# Side-chain swaps in a nanobody designed against SUVR2

The target is the inactive histone-lysine N-methyltransferase SUVR2 from Pentapetalae, possibly a single domain of it.

Target sequence: MNKKETKTRVANAFRAMKAIGISEDKVKPVLKSLLILYDKNWALIEEENYRALADAIFERDELEAAEQSKKKIVNSQTTIRKKQPRQLKSLSGR

Starting nanobody, numbered sequentially along the chain: QVQLVESGGGLVQAGGSLRLSCAASGFTSGDSVTYWYRQAPGKEREWVAAIPKGFDRTRYADSVKGRFTISRDNAKNTVYLQMNSLKPEDTAVYYCNVKVMDPDFDVDEYWGQGTQVTVSA

Here is the predicted structure of the unmutated complex.
């Protein structure tokens, strides 16, 4: 497949994903990974109105959200430890 | 520079299990696929399994389906190959390979140095 055909197929994939609210910056890394995985077989990407691409993007978003939730929990625990008031010790010291 | 280091190889009896690791460092963001290949003495290198980064779309060669499982730990930047029900014909040097697509949609790839797996009868 020549580079002009590749650019066209990429643009079509971006357009299809934009139509369902997925930005180009989320599409590009997943599309690249799927093209590697499918040995540049565009038919597997394009069938069923890019279902494989959309599904992979949603799966990646779930994984990234889980990673951010872990970081947020760690930061919250660290903040609580730093802000734990000495007043609890004073109350205990009755 | 990207570096790939395989580990976990060794000698095991038929029917046994091993887990290989491929640790990546020096690294590319985000949009890669990691492969395991193997090469037995006197044979051409053959594909074994693949896993993309960021989602769980694994693929396997027919000869290892149901026995081998590829997985990824993104926190450790490490890909694993769990090998169960090992057979003497699984004896090979196992190589980690990472493929990345550049902005022009051309593939770059990186290879580890390999880890020996020997399965005795």
């Amino acid at each position: 497949m020549n580079k002009k055909e590749t650019k066209t197929r990429v643009a079509n994939a971006f357009r299809a994903m934009k139509a369902i609210g997925i930005s180009e910056d989320k599409v590009k890394p997943v599309l690249k990974s799927l093209l590697i995985l499918y040995d540049k077989n565009w038919a597997l990407i394009e069938e069923e109105n890019y279902r494989a691409l959309a599904d992979a993007i949603f799966e990646r978003d779930e994984l990234e959200a889980a990673e951010q939730s872990k970081k947020k929990i760690v930061n919250s625990q660290t903040t609580i430890r730093k802000k734990q008031p000495r007043q609890l010790k004073s109350l205990s010291g009755r | 520079q990207v570096q790939l280091v395989e580990s976990g190889g060794g000698l095991v009896q038929a029917g046994g299990s091993l887990r290989l690791s491929c640790a990546a460092s020096g690294f590319t963001s985000g949009d890669s696929v990691t492969y395991w290949y193997r090469q037995a003495p006197g044979k051409e290198r053959e594909w074994v399994a693949a896993i993309p980064k960021g989602f769980d779309r694994t693929r396997y060669a027919d000869s290892v389906k149901g026995r081998f499982t590829i997985s990824r730990d993104n926190a450790k930047n490490t890909v694993y190959l769990q090998m169960n029900s090992l057979k003497p014909e699984d004896t090979a040097v196992y190589y980690c390979n990472v493929k990345v697509m550049d902005p022009d949609f051309d593939v770059d790839e990186y290879w580890g140095q390999g880890t020996q797996v020997t399965v005795s009868a």

All structures and binding outcomes described here come from prediction, and none has been measured.

## Round 1: D56->N

The binder's D56, in CDR2, makes a backbone hydrogen bond to target E59. Variant D56->N is annotated as affinity-enhancing in the prediction and becomes the running best. N56 only grazes target E59 and L63, so the gain probably comes from removing a negative charge beside the glutamate.

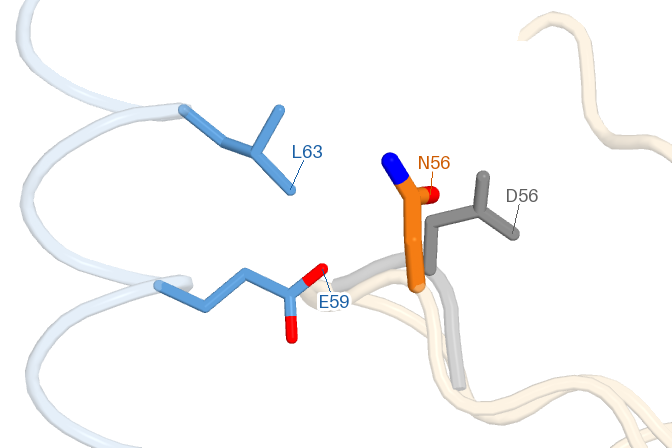
D56->N near target E59 and L63, with the old binder laid onto the new pose, the old side chain gray, the new one orange and target residues blue. In every panel, a dashed line is a polar contact in that particular model; some don't hold up in repeat predictions, and the text doesn't count them.

## Round 2: A50->F

A50, in the binder's CDR2, lightly touches target L37. By the model's reckoning, the A50->F variant is a weaker binder than the running best, and it is dropped. F50 packs against L37, but hydrogen bonds from binder Y35 to the target's I36 backbone and from binder R57 to target Y38 disappear. The ring may crowd its neighbours.

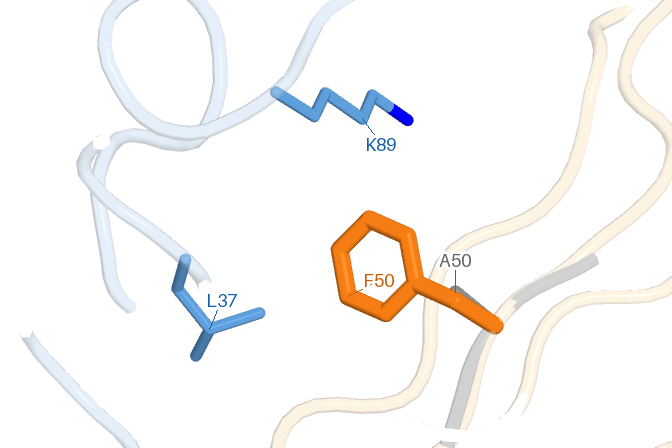
A50->F with target L37 and K89, the old binder laid onto the new pose.

## Round 3: G30->L

In CDR1, binder G30 makes marginal contact with target R60. Given G30->L, the variant is expected to surpass the running best in binding, and the swap is kept. L30 rests against R60, while binder Y35, R57 and R59 gain contacts along target L37 and Y38. A side chain here plausibly steadies the loop against the arginine.

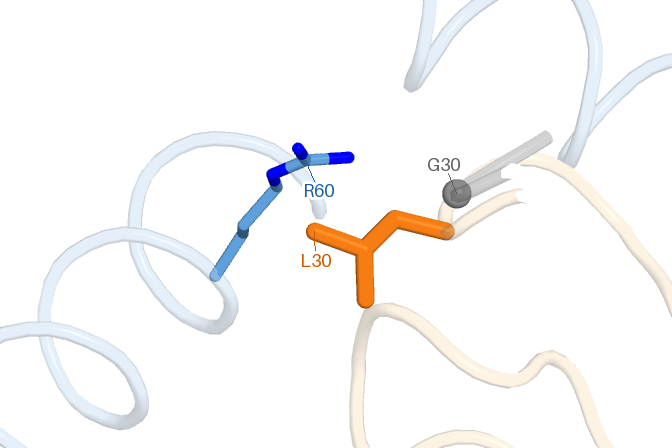
G30->L beside target R60.

## Round 4: D31->S + R59->Y + V107->K

Binder D31 lies against target P29 and makes a backbone hydrogen bond to S33. Binder R59 packs against target L37 and Y38 and bonds to the L37 backbone, while CDR3's V107 skims target K40. There is reason to expect that these swaps make binding much weaker, and they are discarded. No reliable bound structure emerges, so the loss cannot be traced to a particular contact or swap.

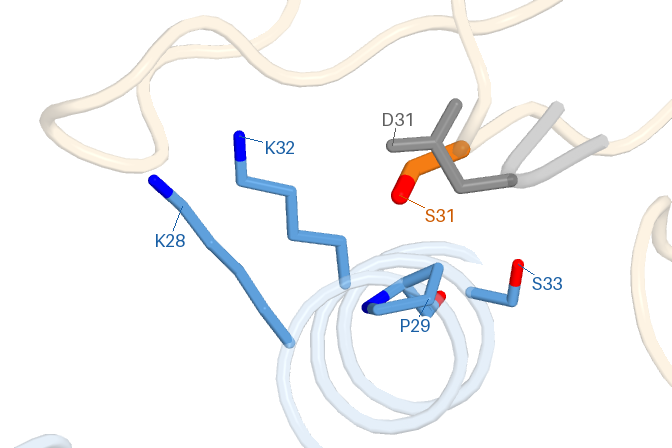
D31->S with target K28, P29, K32 and S33.

## Round 5: D31->N

The binder's D31, which contacts target P29 and S33, now changes alone. With D31->N, the predicted association seems to deteriorate, so D31 stays. N31 packs against target P29 and K32 but lacks the bond to S33. The binder shifts, and its Y35 loses a hydrogen bond to the target's L37 backbone. Aspartate may help position the loop along this lysine-rich helix.

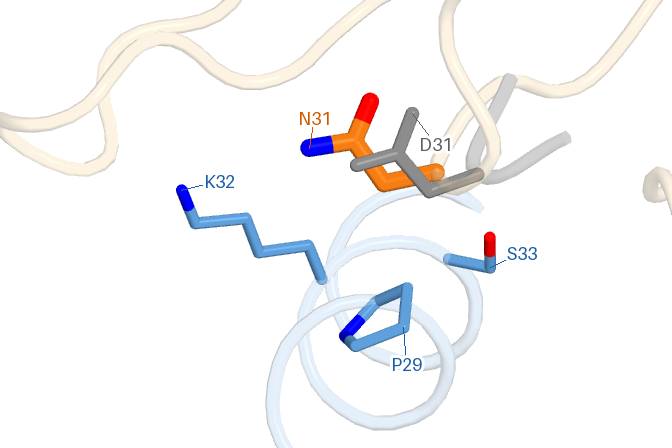
D31->N with target P29, K32 and S33.

## Round 6: S32->Y

Binder S32, in CDR1, has only glancing contact with target S33. What S32->Y does to predicted binding is leave it about as is, and the swap is not adopted. The tyrosine is just as remote, suggesting that this side chain points away from the interface.

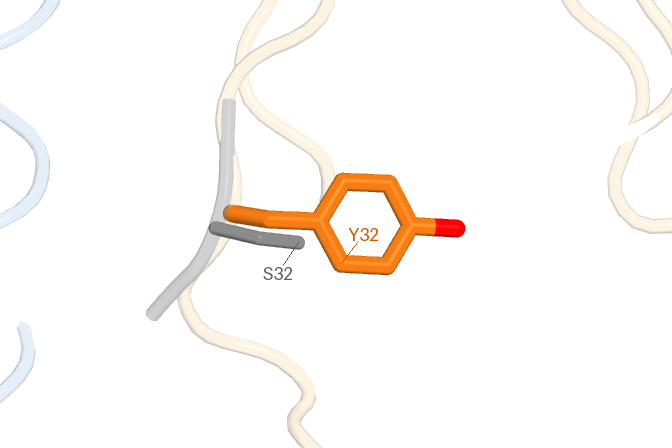
S32->Y, with no target residue close enough to be drawn.

## Round 7: M101->Q

M101, in the binder's CDR3, sits against target K32, L35, I36 and K40. Variant M101->Q is annotated as strongly affinity-lowering in the prediction and is rejected. Q101 retains only K32 and I36, and binder F105 loses its contact with target L31 and its backbone bond to K40. A polar amide is probably a poor fit among aliphatic residues and lysine stems.

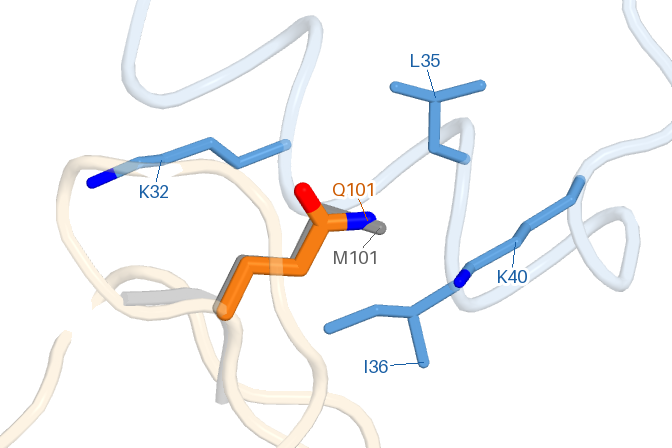
M101->Q with target K32, L35, I36 and K40.

## Round 8: D31->E + G54->W + R57->D

Binder D31 contacts target P29 and S33, and CDR2's G54 brushes target R60 and L63. Binder R57 packs against target L37, hydrogen-bonds to Y38 and forms a salt bridge with E59. By the model's reckoning, this variant binds more weakly than the running best, which stands.

E31 gains a salt bridge to target R60, and W54 packs against that arginine, but D57 keeps only L37. The pose moves, and binder Y35 loses its bonds to the target backbone. An acid near target E59 may contribute, though no swap is isolated.

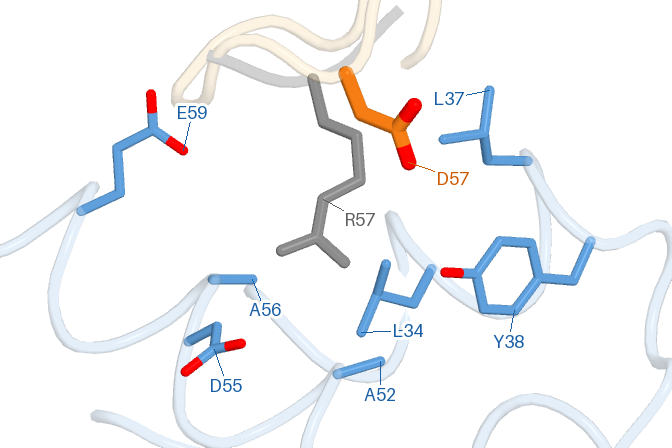
R57->D with target L34, L37, Y38, A52, D55, A56 and E59.

## Round 9: L30->T + Y35->M + V100->Y

Binder L30 rests on target R60, Y35 in CDR1 hydrogen-bonds to the backbone of target I36 and L37, and V100 in CDR3 grazes I36. Given these swaps, the variant is expected to bind better than the running best, and all three are carried forward.

T30 hydrogen-bonds to target R60, M35 packs against I36, and Y100 remains peripheral. Binder F105 loses its backbone bond to target K40. The new polar and hydrophobic pairings both look suitable, but their contributions cannot be separated.

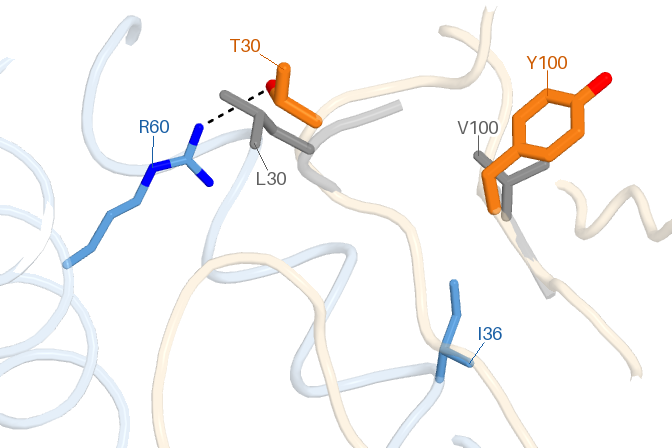
L30->T and V100->Y with target I36 and R60.

## Round 10: M35->Y + G54->S + F105->W

Binder M35 contacts target I36, and G54 skims target R60 and L63. CDR3's F105 nestles against target V10, L31, K32 and L35. There is reason to expect that the swaps make binding neither stronger nor weaker, and none is kept.

Y35 regains its bond to the target's I36 backbone, S54 meets R60, and W105 extends to target T6, F14, K28 and the K40 backbone. Hydrogen bonds from binder T30 to target R60 and from binder D102 to target K32 are lost, so gains and losses may cancel.

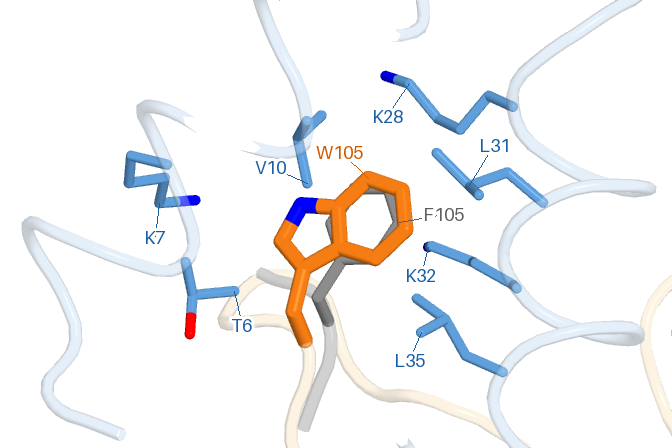
F105->W with target T6, K7, V10, K28, L31, K32 and L35.

## Round 11: F105->W

Binder F105, set against target V10, L31, K32 and L35, is now swapped alone. With F105->W, the predicted association seems to hold, and F105 remains. The pose shifts, with W105 keeping those partners and adding target F14 and K28. This largely hydrophobic patch apparently accepts either ring without rewarding the larger one.

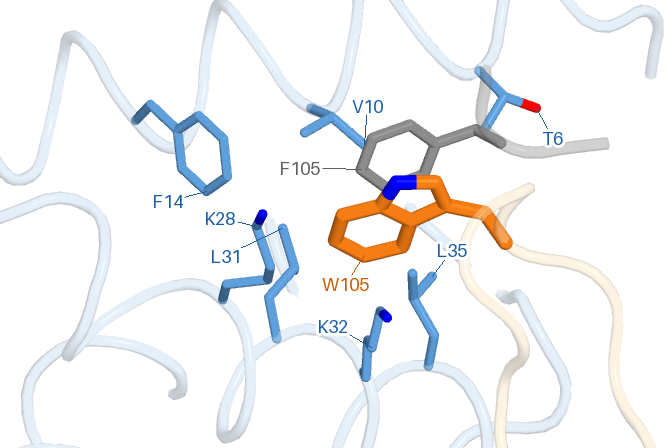
F105->W with target T6, V10, F14, K28, L31, K32 and L35.

## Round 12: T30->V + D31->W + M101->D

Binder T30 bonds to target R60, D31 contacts target P29 and S33, and M101 lies among target K32, L35, I36 and K40. What these swaps are predicted to do to binding is weaken it greatly, and they are abandoned.

V30 hardly reaches R60, whereas W31 adds contact with it. D101 forms a salt bridge with K32 but gives up its other partners, and the binder shifts. Lost hydrophobic packing at 101 is a likely contributor, as in round 7, although the other swaps may matter too.

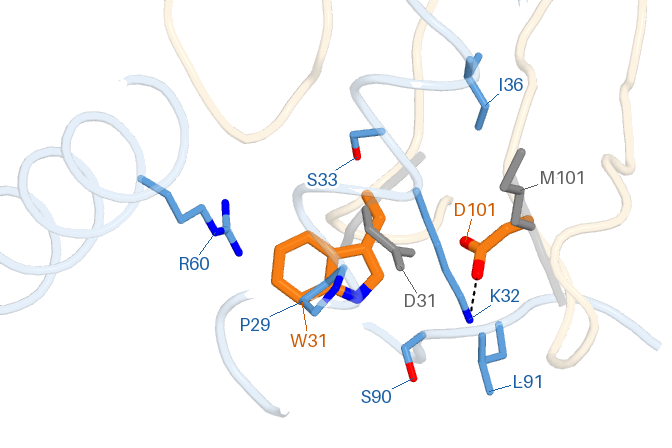
D31->W and M101->D with target P29, K32, S33, I36, R60, S90 and L91.

## Round 13: V33->W

The binder's V33, in CDR1, packs against target S33 and I36. Variant V33->W is annotated as sharply affinity-lowering in the prediction and is set aside. W33 hydrogen-bonds to target S33 and packs against I36 and L37. However, binder D31 loses its bond to S33, and binder P52 and F55 lose target L37 and L34, respectively. The indole seems too bulky for this central position.

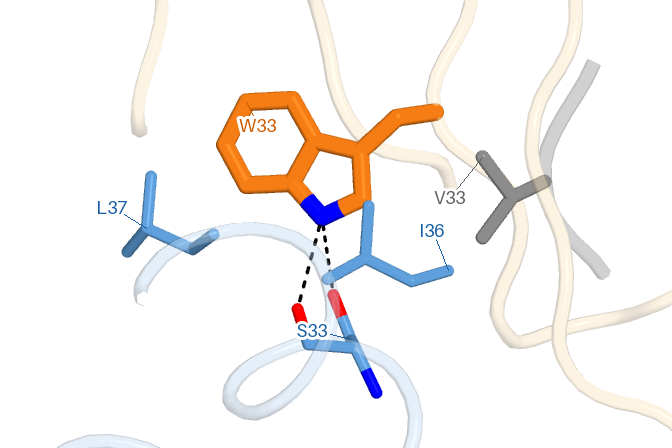
V33->W with target S33, I36 and L37.

## Round 14: K99->Q

K99, in the binder's CDR3, leans on target I36. By the model's reckoning, the K99->Q variant is about as good a binder as the running best, which is retained. Q99 makes the same contact, so the lysine's charge appears dispensable.

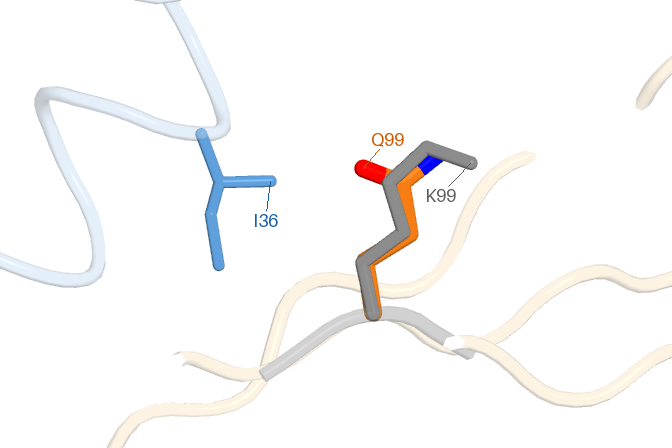
K99->Q beside target I36.

## Round 15: G54->S + K99->Q + Y100->V

Binder G54 lightly touches target R60 and L63, K99 packs against target I36, and Y100 grazes it. Given these swaps, the variant is expected to roughly equal the running best in binding, and it is not taken forward. S54 packs against R60, while Q99 and V100 meet I36 as their predecessors do. Binder T30 loses its bond to target R60 and binder D106 its salt bridge to target K3, suggesting that neither link is essential.

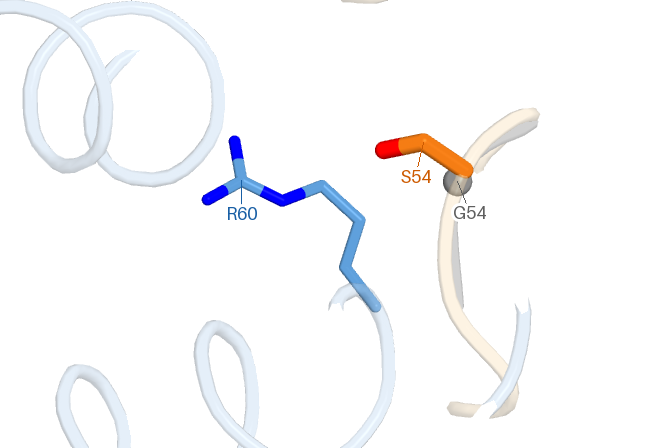
G54->S beside target R60.

## Round 16: R57->M

Binder R57 engages target L37 by packing, Y38 by a hydrogen bond and E59 by a salt bridge. There is reason to expect that R57->M makes binding neither stronger nor weaker, and R57 stays. M57 keeps only the L37 contact. The polar links may add little, perhaps because water competes for them.

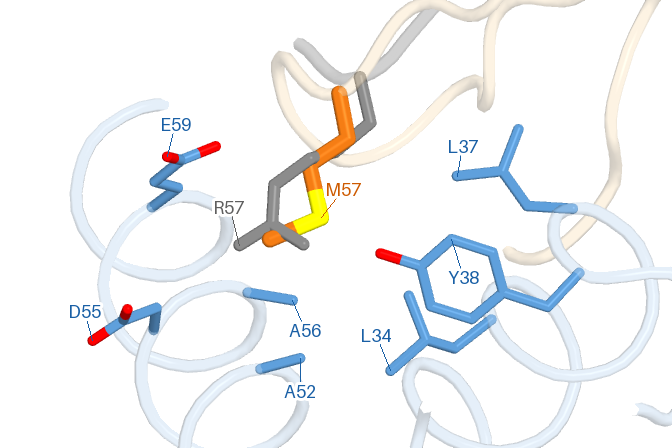
R57->M with target L34, L37, Y38, A52, D55, A56 and E59.

## Round 17: D106->N

D106, in the binder's CDR3, forms a salt bridge with target K3. With D106->N, the modelled association seems to hold, and the running best is unchanged. N106 has no persistent partner on the target, which implies that this bridge contributes little.

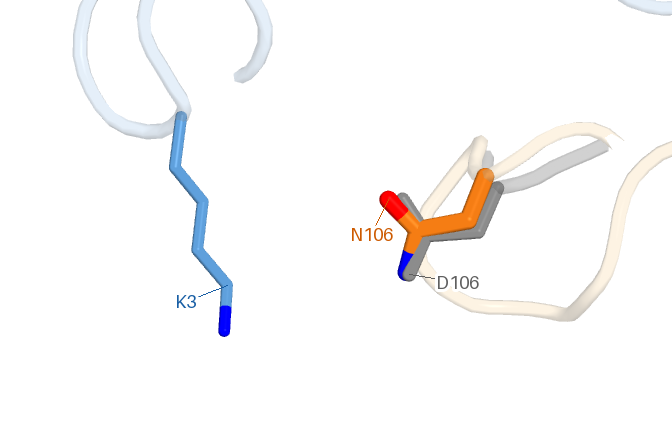
D106->N beside target K3.

## Round 18: F55->Y

CDR2's F55 rests against target S33, L34, A56 and E59. What F55->Y does to computed binding is leave it much as is, so F55 is retained. Y55 trades packing against target E59 for V30 and hydrogen-bonds to S33 and the L34 backbone. Binder D31 loses its own bond to S33, which may offset these additions.

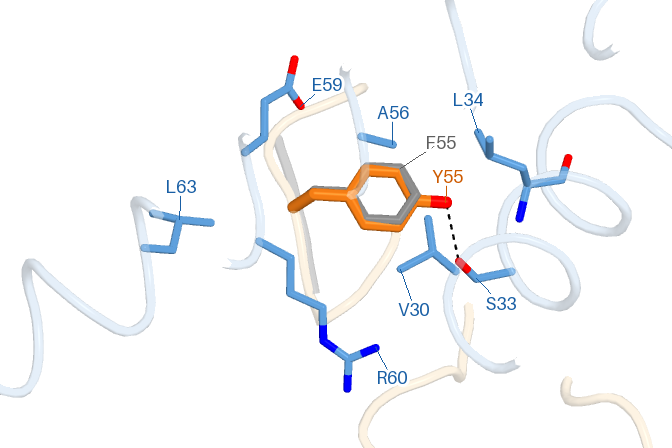
F55->Y with target V30, S33, L34, A56, E59, R60 and L63.

## The final design

The overall best comes from round 9 and differs from the start by G30->T + Y35->M + D56->N + V100->Y. It is predicted to bind far better than the starting nanobody, with a confidently modelled interface.

Final sequence: QVQLVESGGGLVQAGGSLRLSCAASGFTSTDSVTMWYRQAPGKEREWVAAIPKGFNRTRYADSVKGRFTISRDNAKNTVYLQMNSLKPEDTAVYYCNVKYMDPDFDVDEYWGQGTQVTVSA

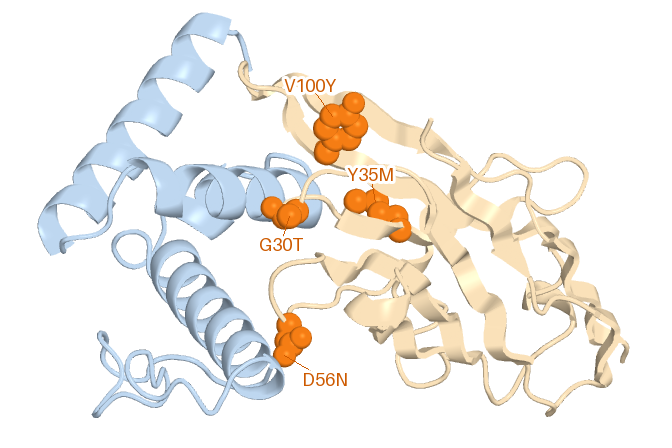
The final complex, with the target pale blue, the binder pale orange and the side chains that differ from the start as orange spheres.

## What the target wants from a binder

The predictions favor hydrophobic packing along the target's helix from L31 to L37. On the binder, this means methionine at 101, a compact valine at 33 and aromatic rings at 55 (phenylalanine or tyrosine) and 105 (phenylalanine or tryptophan). Methionine or tyrosine can serve at 35, beside target I36. Binder R59 also contacts target L37 and Y38, although it is never tested alone.

Around this core, the predictions favor aspartate at binder 31, neutral asparagine at 56 near target E59, and leucine or threonine at 30 to meet target R60. Binder positions 32, 57, 99 and 106 tolerate their single swaps, and the salt bridges from 57 and 106 appear optional.

The changes to avoid are large rings at binder 33 or 50, polar or charged residues at 101, replacement of binder D31, and an acid close to target E59. Added contacts offer little predicted benefit when they disturb the packing already in place.